Fitting a nanobody to a mixed polar and nonpolar surface

A site that mixes charged and hydrophobic side chains poses a double problem. A binder must cover the nonpolar groups closely while compensating the polar ones for the water they lose. The target here, a DUF5615 family PIN-like protein from the Bacteroidota/Chlorobiota group, presented such a surface, assembled from helix, strand and loop residues.

Target sequence: MIDFVADESVDFNLISTLRDKNYNVISILEDFSGVSDSKVLGIAAQHNAILLTEDKDFGKLVIRLKFKHSGILLIRLEGMKSYDKTNLFLKTINQHKENMRQNFSVLTSRNLRIRQLNP

Starting nanobody sequence: QVKLEESGGGSVQTGGSLRLTCAASGRTSSLKSMGWFRQAPGKEREFVSGIYLTVDLSGYADSVKGRFTISRDNAKNTVDLQMNSLKPEDTAIYYCAASNIVTMRIREEQVAYWGQGTQVTVSS

Residues are numbered sequentially along each chain, without an antibody numbering scheme. However plausible, all structures and binding effects described here were computed rather than measured.

In the starting model, the target's helical Asp31 made hydrogen bonds with the binder's Tyr52 in CDR2, and with Thr103 and the backbone of Met104 and Arg105 in CDR3. The target's Ile26 and Phe32 offered nonpolar surface nearby. Each trial altered the working design, meaning the best nanobody so far, and was judged against it.

The first trial, p.Leu57Trp in CDR2, left predicted binding about the same. Leucine had rested against the target's Phe32, and the larger indole also reached its Ile26, Ile43 and His47. However, the binder's Lys32 lost a hydrogen bond to the target's Asn24, possibly offsetting the added packing. Leucine stayed.

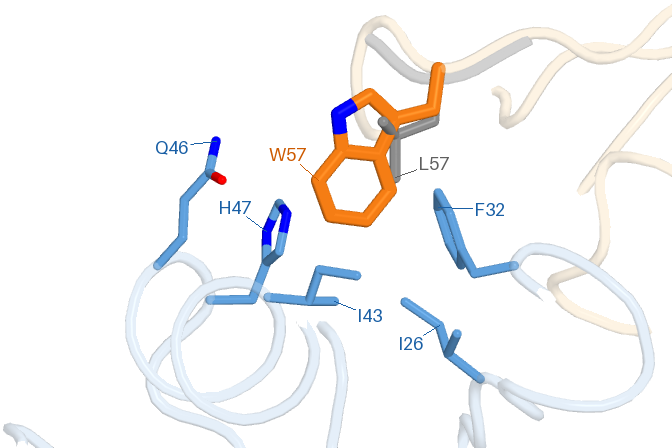
The p.Leu57Trp replacement near target Ile26, Phe32, Ile43 and His47, with the old side chain gray, the new one orange and target residues blue. Only one of the repeated predictions is pictured each time, with dashes for its possible hydrogen bonds; the description keeps to bonds found in a majority of the models.

In CDR3, p.Arg107Tyr was predicted to weaken binding. Arginine had formed a salt bridge with the target's Glu30, which neutral tyrosine only grazed. Loss of the charge pair was the likely cost, and arginine was retained.

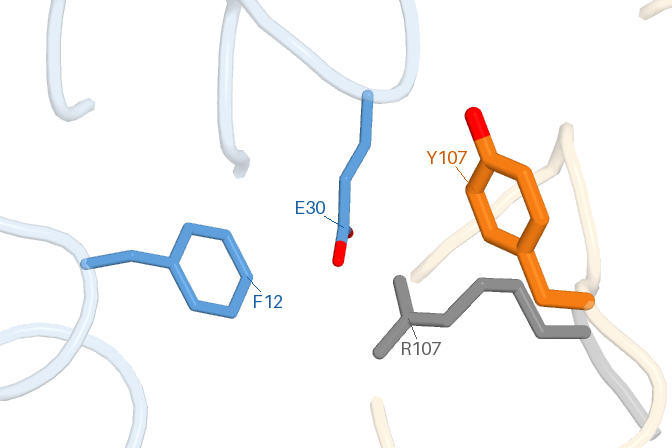
The p.Arg107Tyr replacement with target Phe12 and Glu30.

The CDR3 replacement p.Thr103Ser made little difference to predicted binding and was not adopted. Serine preserved the hydrogen bond to the target's Asp31, suggesting that threonine's methyl group contributed little.

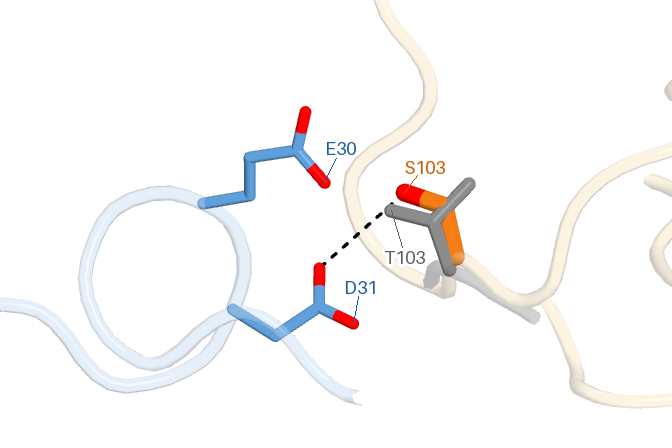
The p.Thr103Ser replacement beside target Glu30 and Asp31.

Together, p.Leu57Arg and p.Arg105Glu were predicted to weaken binding greatly and were discarded. The variant could not be placed reliably on the target. Charge beside the target's Phe32 and repulsion from its Asp31 were both plausible causes, which this trial could not separate.

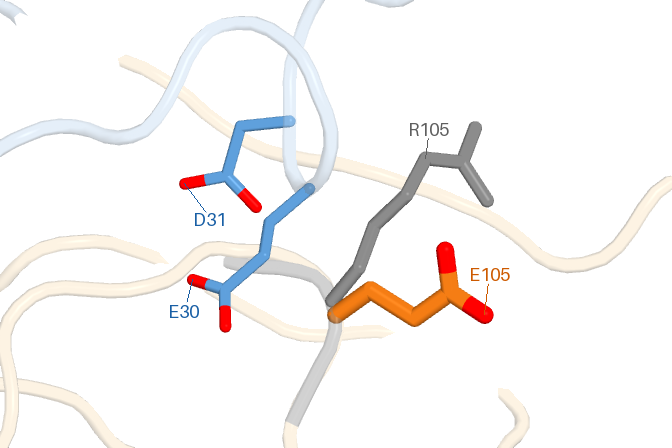
The p.Arg105Glu replacement, overlaid on the earlier design's pose, with target Glu30 and Asp31.

The fifth trial combined p.Thr54Val in CDR2 with p.Gln110Arg in CDR3 and was predicted to strengthen binding. Valine, like threonine, only brushed the target's Met1 and Ile2. Arginine gave up glutamine's hydrogen bond to the target's Glu30 and approached its like-charged Arg19. Although the binder's Leu57 gained contact with the target's His47, these changes did not readily explain the improvement. Both replacements entered the working design.

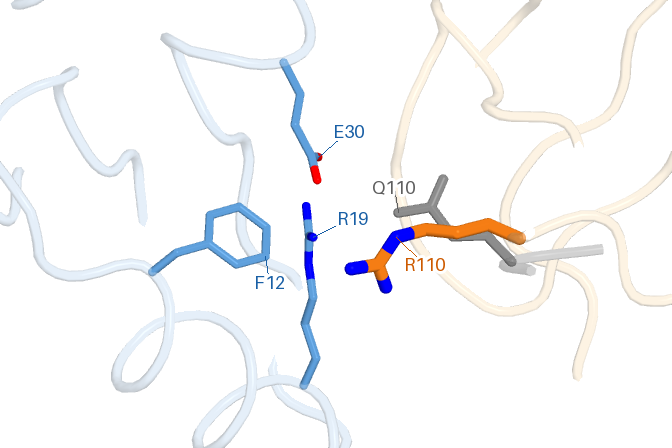
The p.Gln110Arg replacement with target Phe12, Arg19 and Glu30.

With p.Met104Leu in CDR3, binding was predicted to weaken sharply. Leucine kept the backbone hydrogen bond to the target's Asp31 and still lay against that residue and Phe32, but the binder's Tyr52 and Arg105 lost their packing against the aspartate. A branched side chain may have disturbed the surrounding fit, and methionine remained.

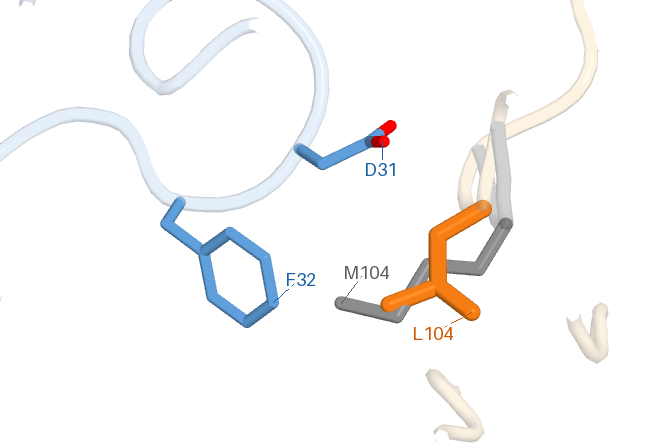
The p.Met104Leu replacement beside target Asp31 and Phe32.

Pairing p.Thr103Phe with p.Arg105Ser was predicted to weaken binding severely, and neither was kept. No dependable binding arrangement emerged. The pair removed a hydroxyl suited to the target's Asp31 and an arginine that had leaned against it, so either loss could have mattered.

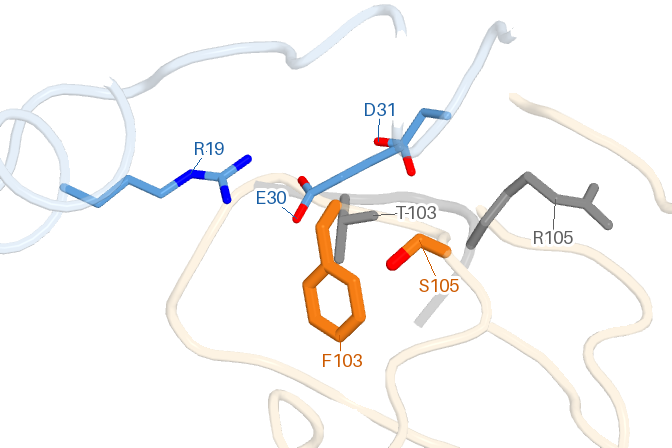
The p.Thr103Phe and p.Arg105Ser replacements with target Arg19, Glu30 and Asp31.

The CDR2 pair p.Tyr52Phe and p.Val54Leu was predicted to weaken binding and was set aside. Phenylalanine still covered the target's Ile26 and Asp31 but lacked tyrosine's hydrogen bond to the latter, while leucine remained as peripheral as valine. The missing hydroxyl was a reasonable explanation, though it was not tested alone.

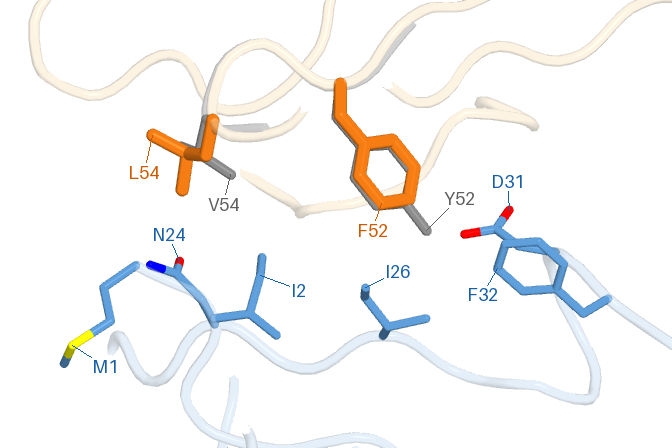
The p.Tyr52Phe and p.Val54Leu replacements with target Met1, Ile2, Ile26 and Asp31.

In the ninth trial, p.Met104Val was predicted to weaken binding greatly, leaving the nanobody's placement uncertain. Short, branched valine probably could not extend across the target's Asp31 and Phe32 as methionine had. The working design was unchanged.

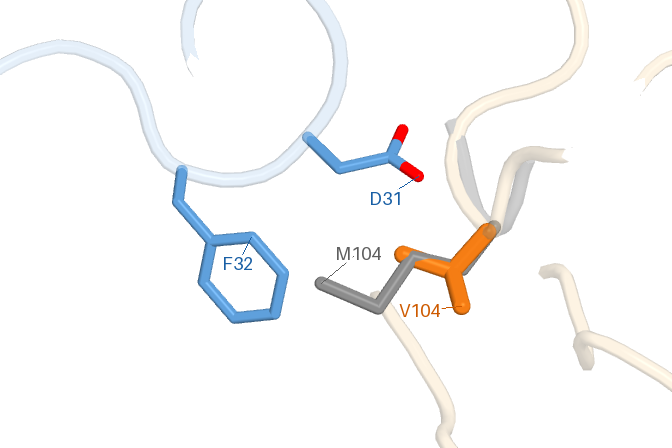
The p.Met104Val replacement, overlaid on the earlier design's pose, with target Asp31 and Phe32.

The CDR3 replacement p.Val102Leu was predicted to strengthen binding and was carried forward. Both residues made a backbone hydrogen bond to the target's Arg19 and rested on its Asn24, while the binder's Ile101 and Arg105 lost some packing after the change. Leucine may have filled the space better, but the contacts did not account for the gain.

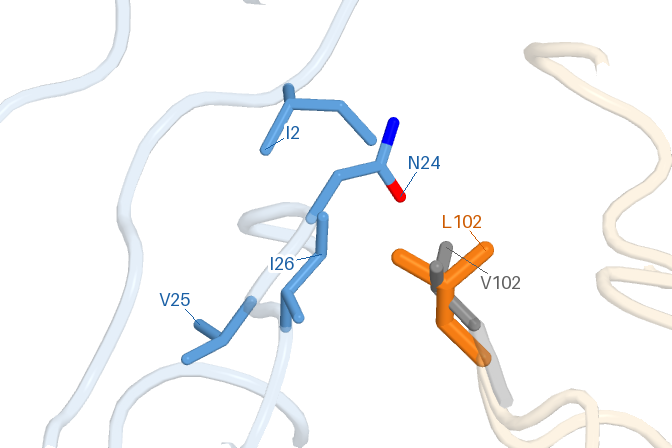
The p.Val102Leu replacement with target Ile2, Asn24, Val25 and Ile26.

Introducing p.Ile101Glu with p.Thr103Asn was predicted to weaken binding markedly, and both were dropped. Isoleucine had only skimmed the target's Arg19, with which glutamate might have paired, while threonine had hydrogen bonded to its Asp31. Without a trustworthy model of the complex, the cause remained unresolved.

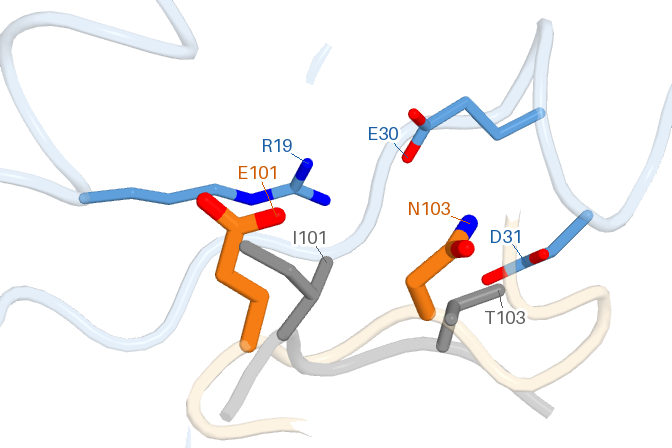
The p.Ile101Glu and p.Thr103Asn replacements with target Arg19, Glu30 and Asp31.

The reversion p.Val54Thr was predicted to weaken binding greatly. Valine by now packed against the target's Met1, whereas the similarly sized but polar threonine hardly met it. This trial isolated one member of the earlier pair and supported keeping valine, probably for its nonpolar surface. The contribution of the binder's Arg110 remained unknown.

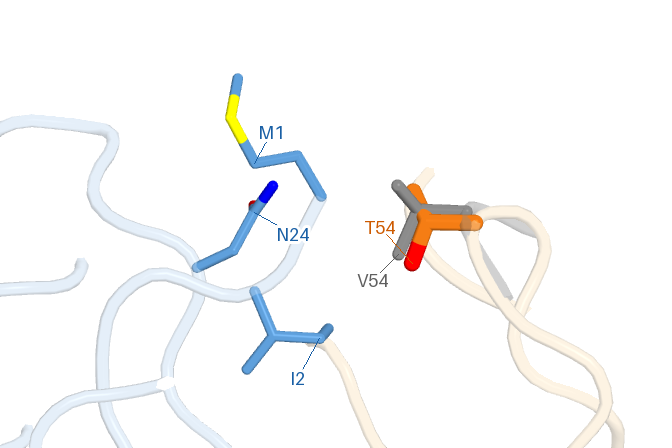
The p.Val54Thr replacement with target Met1, Ile2 and Asn24.

For p.Tyr52Lys, the prediction was much weaker binding, with no reliable docked arrangement. Lysine could in principle pair with the target's Asp31, but it apparently could not replace a ring that both lay on the target's Ile26 and presented a hydroxyl to the aspartate. Tyrosine stayed.

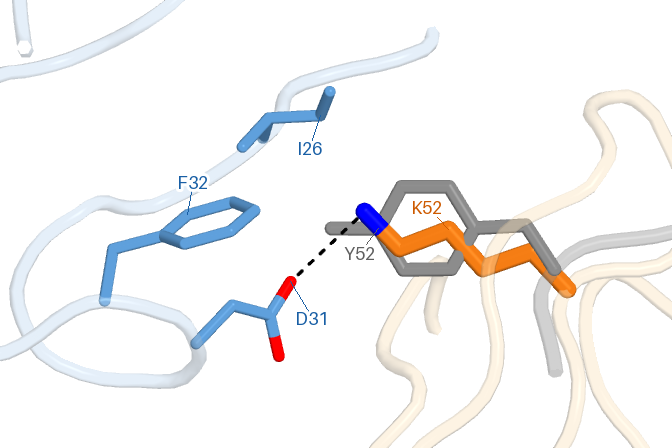
The p.Tyr52Lys replacement with target Ile26, Asp31 and Phe32.

In the fourteenth trial, p.Met104Phe was predicted to strengthen binding and joined the working design. Phenylalanine retained the backbone hydrogen bond to the target's Asp31 and the packing against its Asp31 and Phe32. With the partners unchanged, the benefit may have come from a flat, rigid ring fitting against another aromatic side chain.

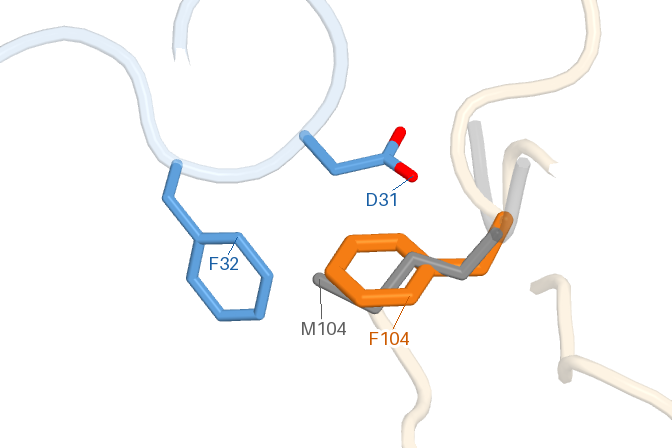
The p.Met104Phe replacement beside target Asp31 and Phe32.

At the same position, p.Phe104Leu was predicted to weaken binding sharply and was rejected. Its own contacts persisted, but the binder's Val54 and Leu57 lost their packing against the target's Met1 and Phe32, respectively. Leucine again seemed to unsettle other parts of the interface.

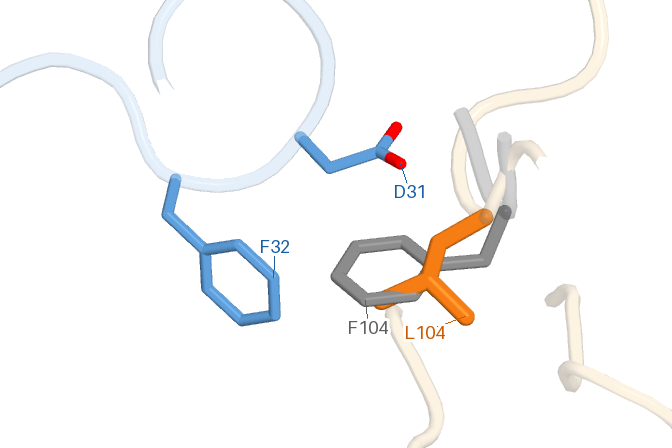
The p.Phe104Leu replacement beside target Asp31 and Phe32.

Combining p.Leu57Ser with p.Phe104His was predicted to weaken binding greatly. Histidine kept phenylalanine's contacts and added a hydrogen bond to the backbone of the target's Asp31, but serine surrendered leucine's packing against its Phe32 and His47. The binder's Arg110 also neared the target's Arg19. Lost hydrophobic cover may have outweighed the new bond, and neither replacement was kept.

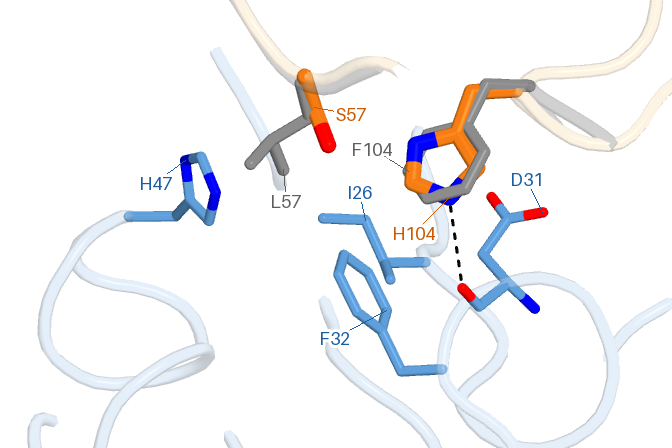
The p.Leu57Ser and p.Phe104His replacements with target Ile26, Asp31, Phe32 and His47.

Binding was predicted to weaken severely with p.Val54Ser and p.Leu102Ala, which were not adopted. Serine scarcely reached the target's Met1, and alanine still met its Asn24 but lost the backbone hydrogen bond to its Arg19. The binder's Tyr52 also changed its packing, suggesting that the two smaller side chains let the interface shift.

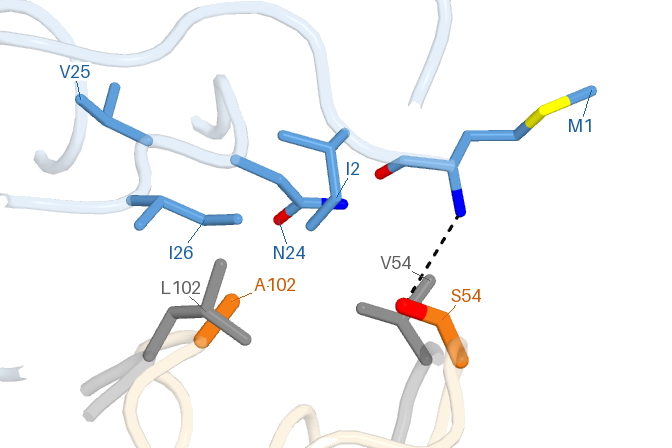
The p.Val54Ser and p.Leu102Ala replacements with target Met1, Ile2, Asn24 and Ile26.

The replacement p.Leu102Lys was predicted to weaken binding greatly and gave no well-defined complex. Leucine had lain against the target's Asn24, near its Ile2 and Ile26, where a charged amine would probably have been costly to desolvate. Leucine was retained.

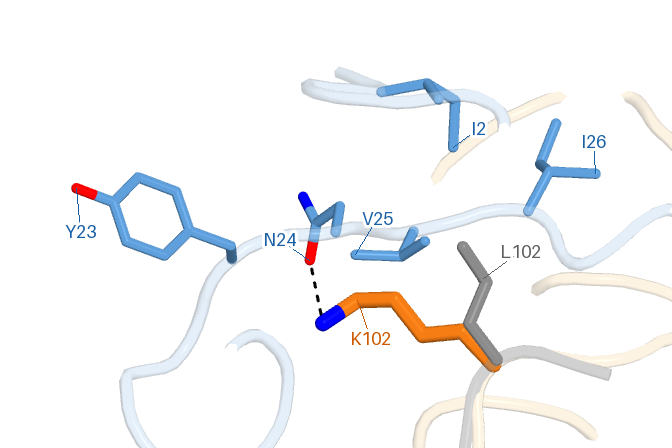
The p.Leu102Lys replacement with target Ile2, Tyr23, Asn24, Val25 and Ile26.

The best design came from the fourteenth trial and carried p.Thr54Val, p.Val102Leu, p.Met104Phe and p.Gln110Arg. It was predicted to bind far more strongly than the starting nanobody, and its interface was modelled with confidence.

Final nanobody sequence: QVKLEESGGGSVQTGGSLRLTCAASGRTSSLKSMGWFRQAPGKEREFVSGIYLVVDLSGYADSVKGRFTISRDNAKNTVDLQMNSLKPEDTAIYYCAASNILTFRIREERVAYWGQGTQVTVSS

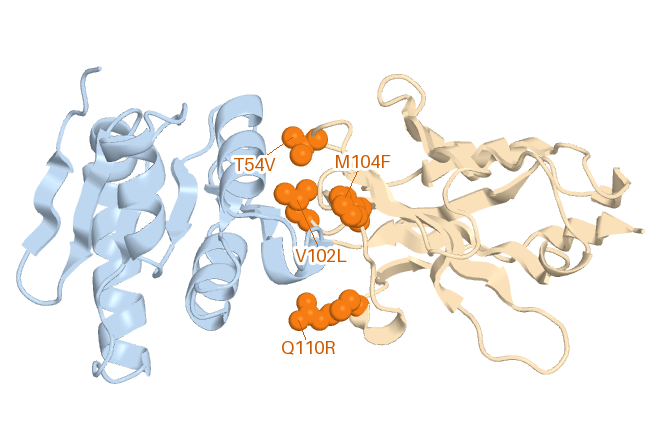
The final complex, with the target pale blue, the binder pale orange and side chains differing from the start as orange spheres.

Overall, the predictions favored a binder that surrounded the target's Asp31 with hydrogen bonds, from Tyr52, a small hydroxyl residue at 103, and the backbone at 104 and 105. Around this center they favored nonpolar binder side chains of particular shapes: phenylalanine at 104 and leucine or tryptophan at 57 against the target's Phe32, valine at 54 against its Met1, and leucine at 102 against its Asn24. Arginine was preferred to tyrosine at binder position 107, although its salt bridge was absent from the final interface. On the binder, the predictions argued against leucine or valine at 104, threonine at 54, and lysine at 52 or 102. Polar residues at 57, larger residues at 103 and loss of Arg105 also fared poorly, but were tested only in combinations.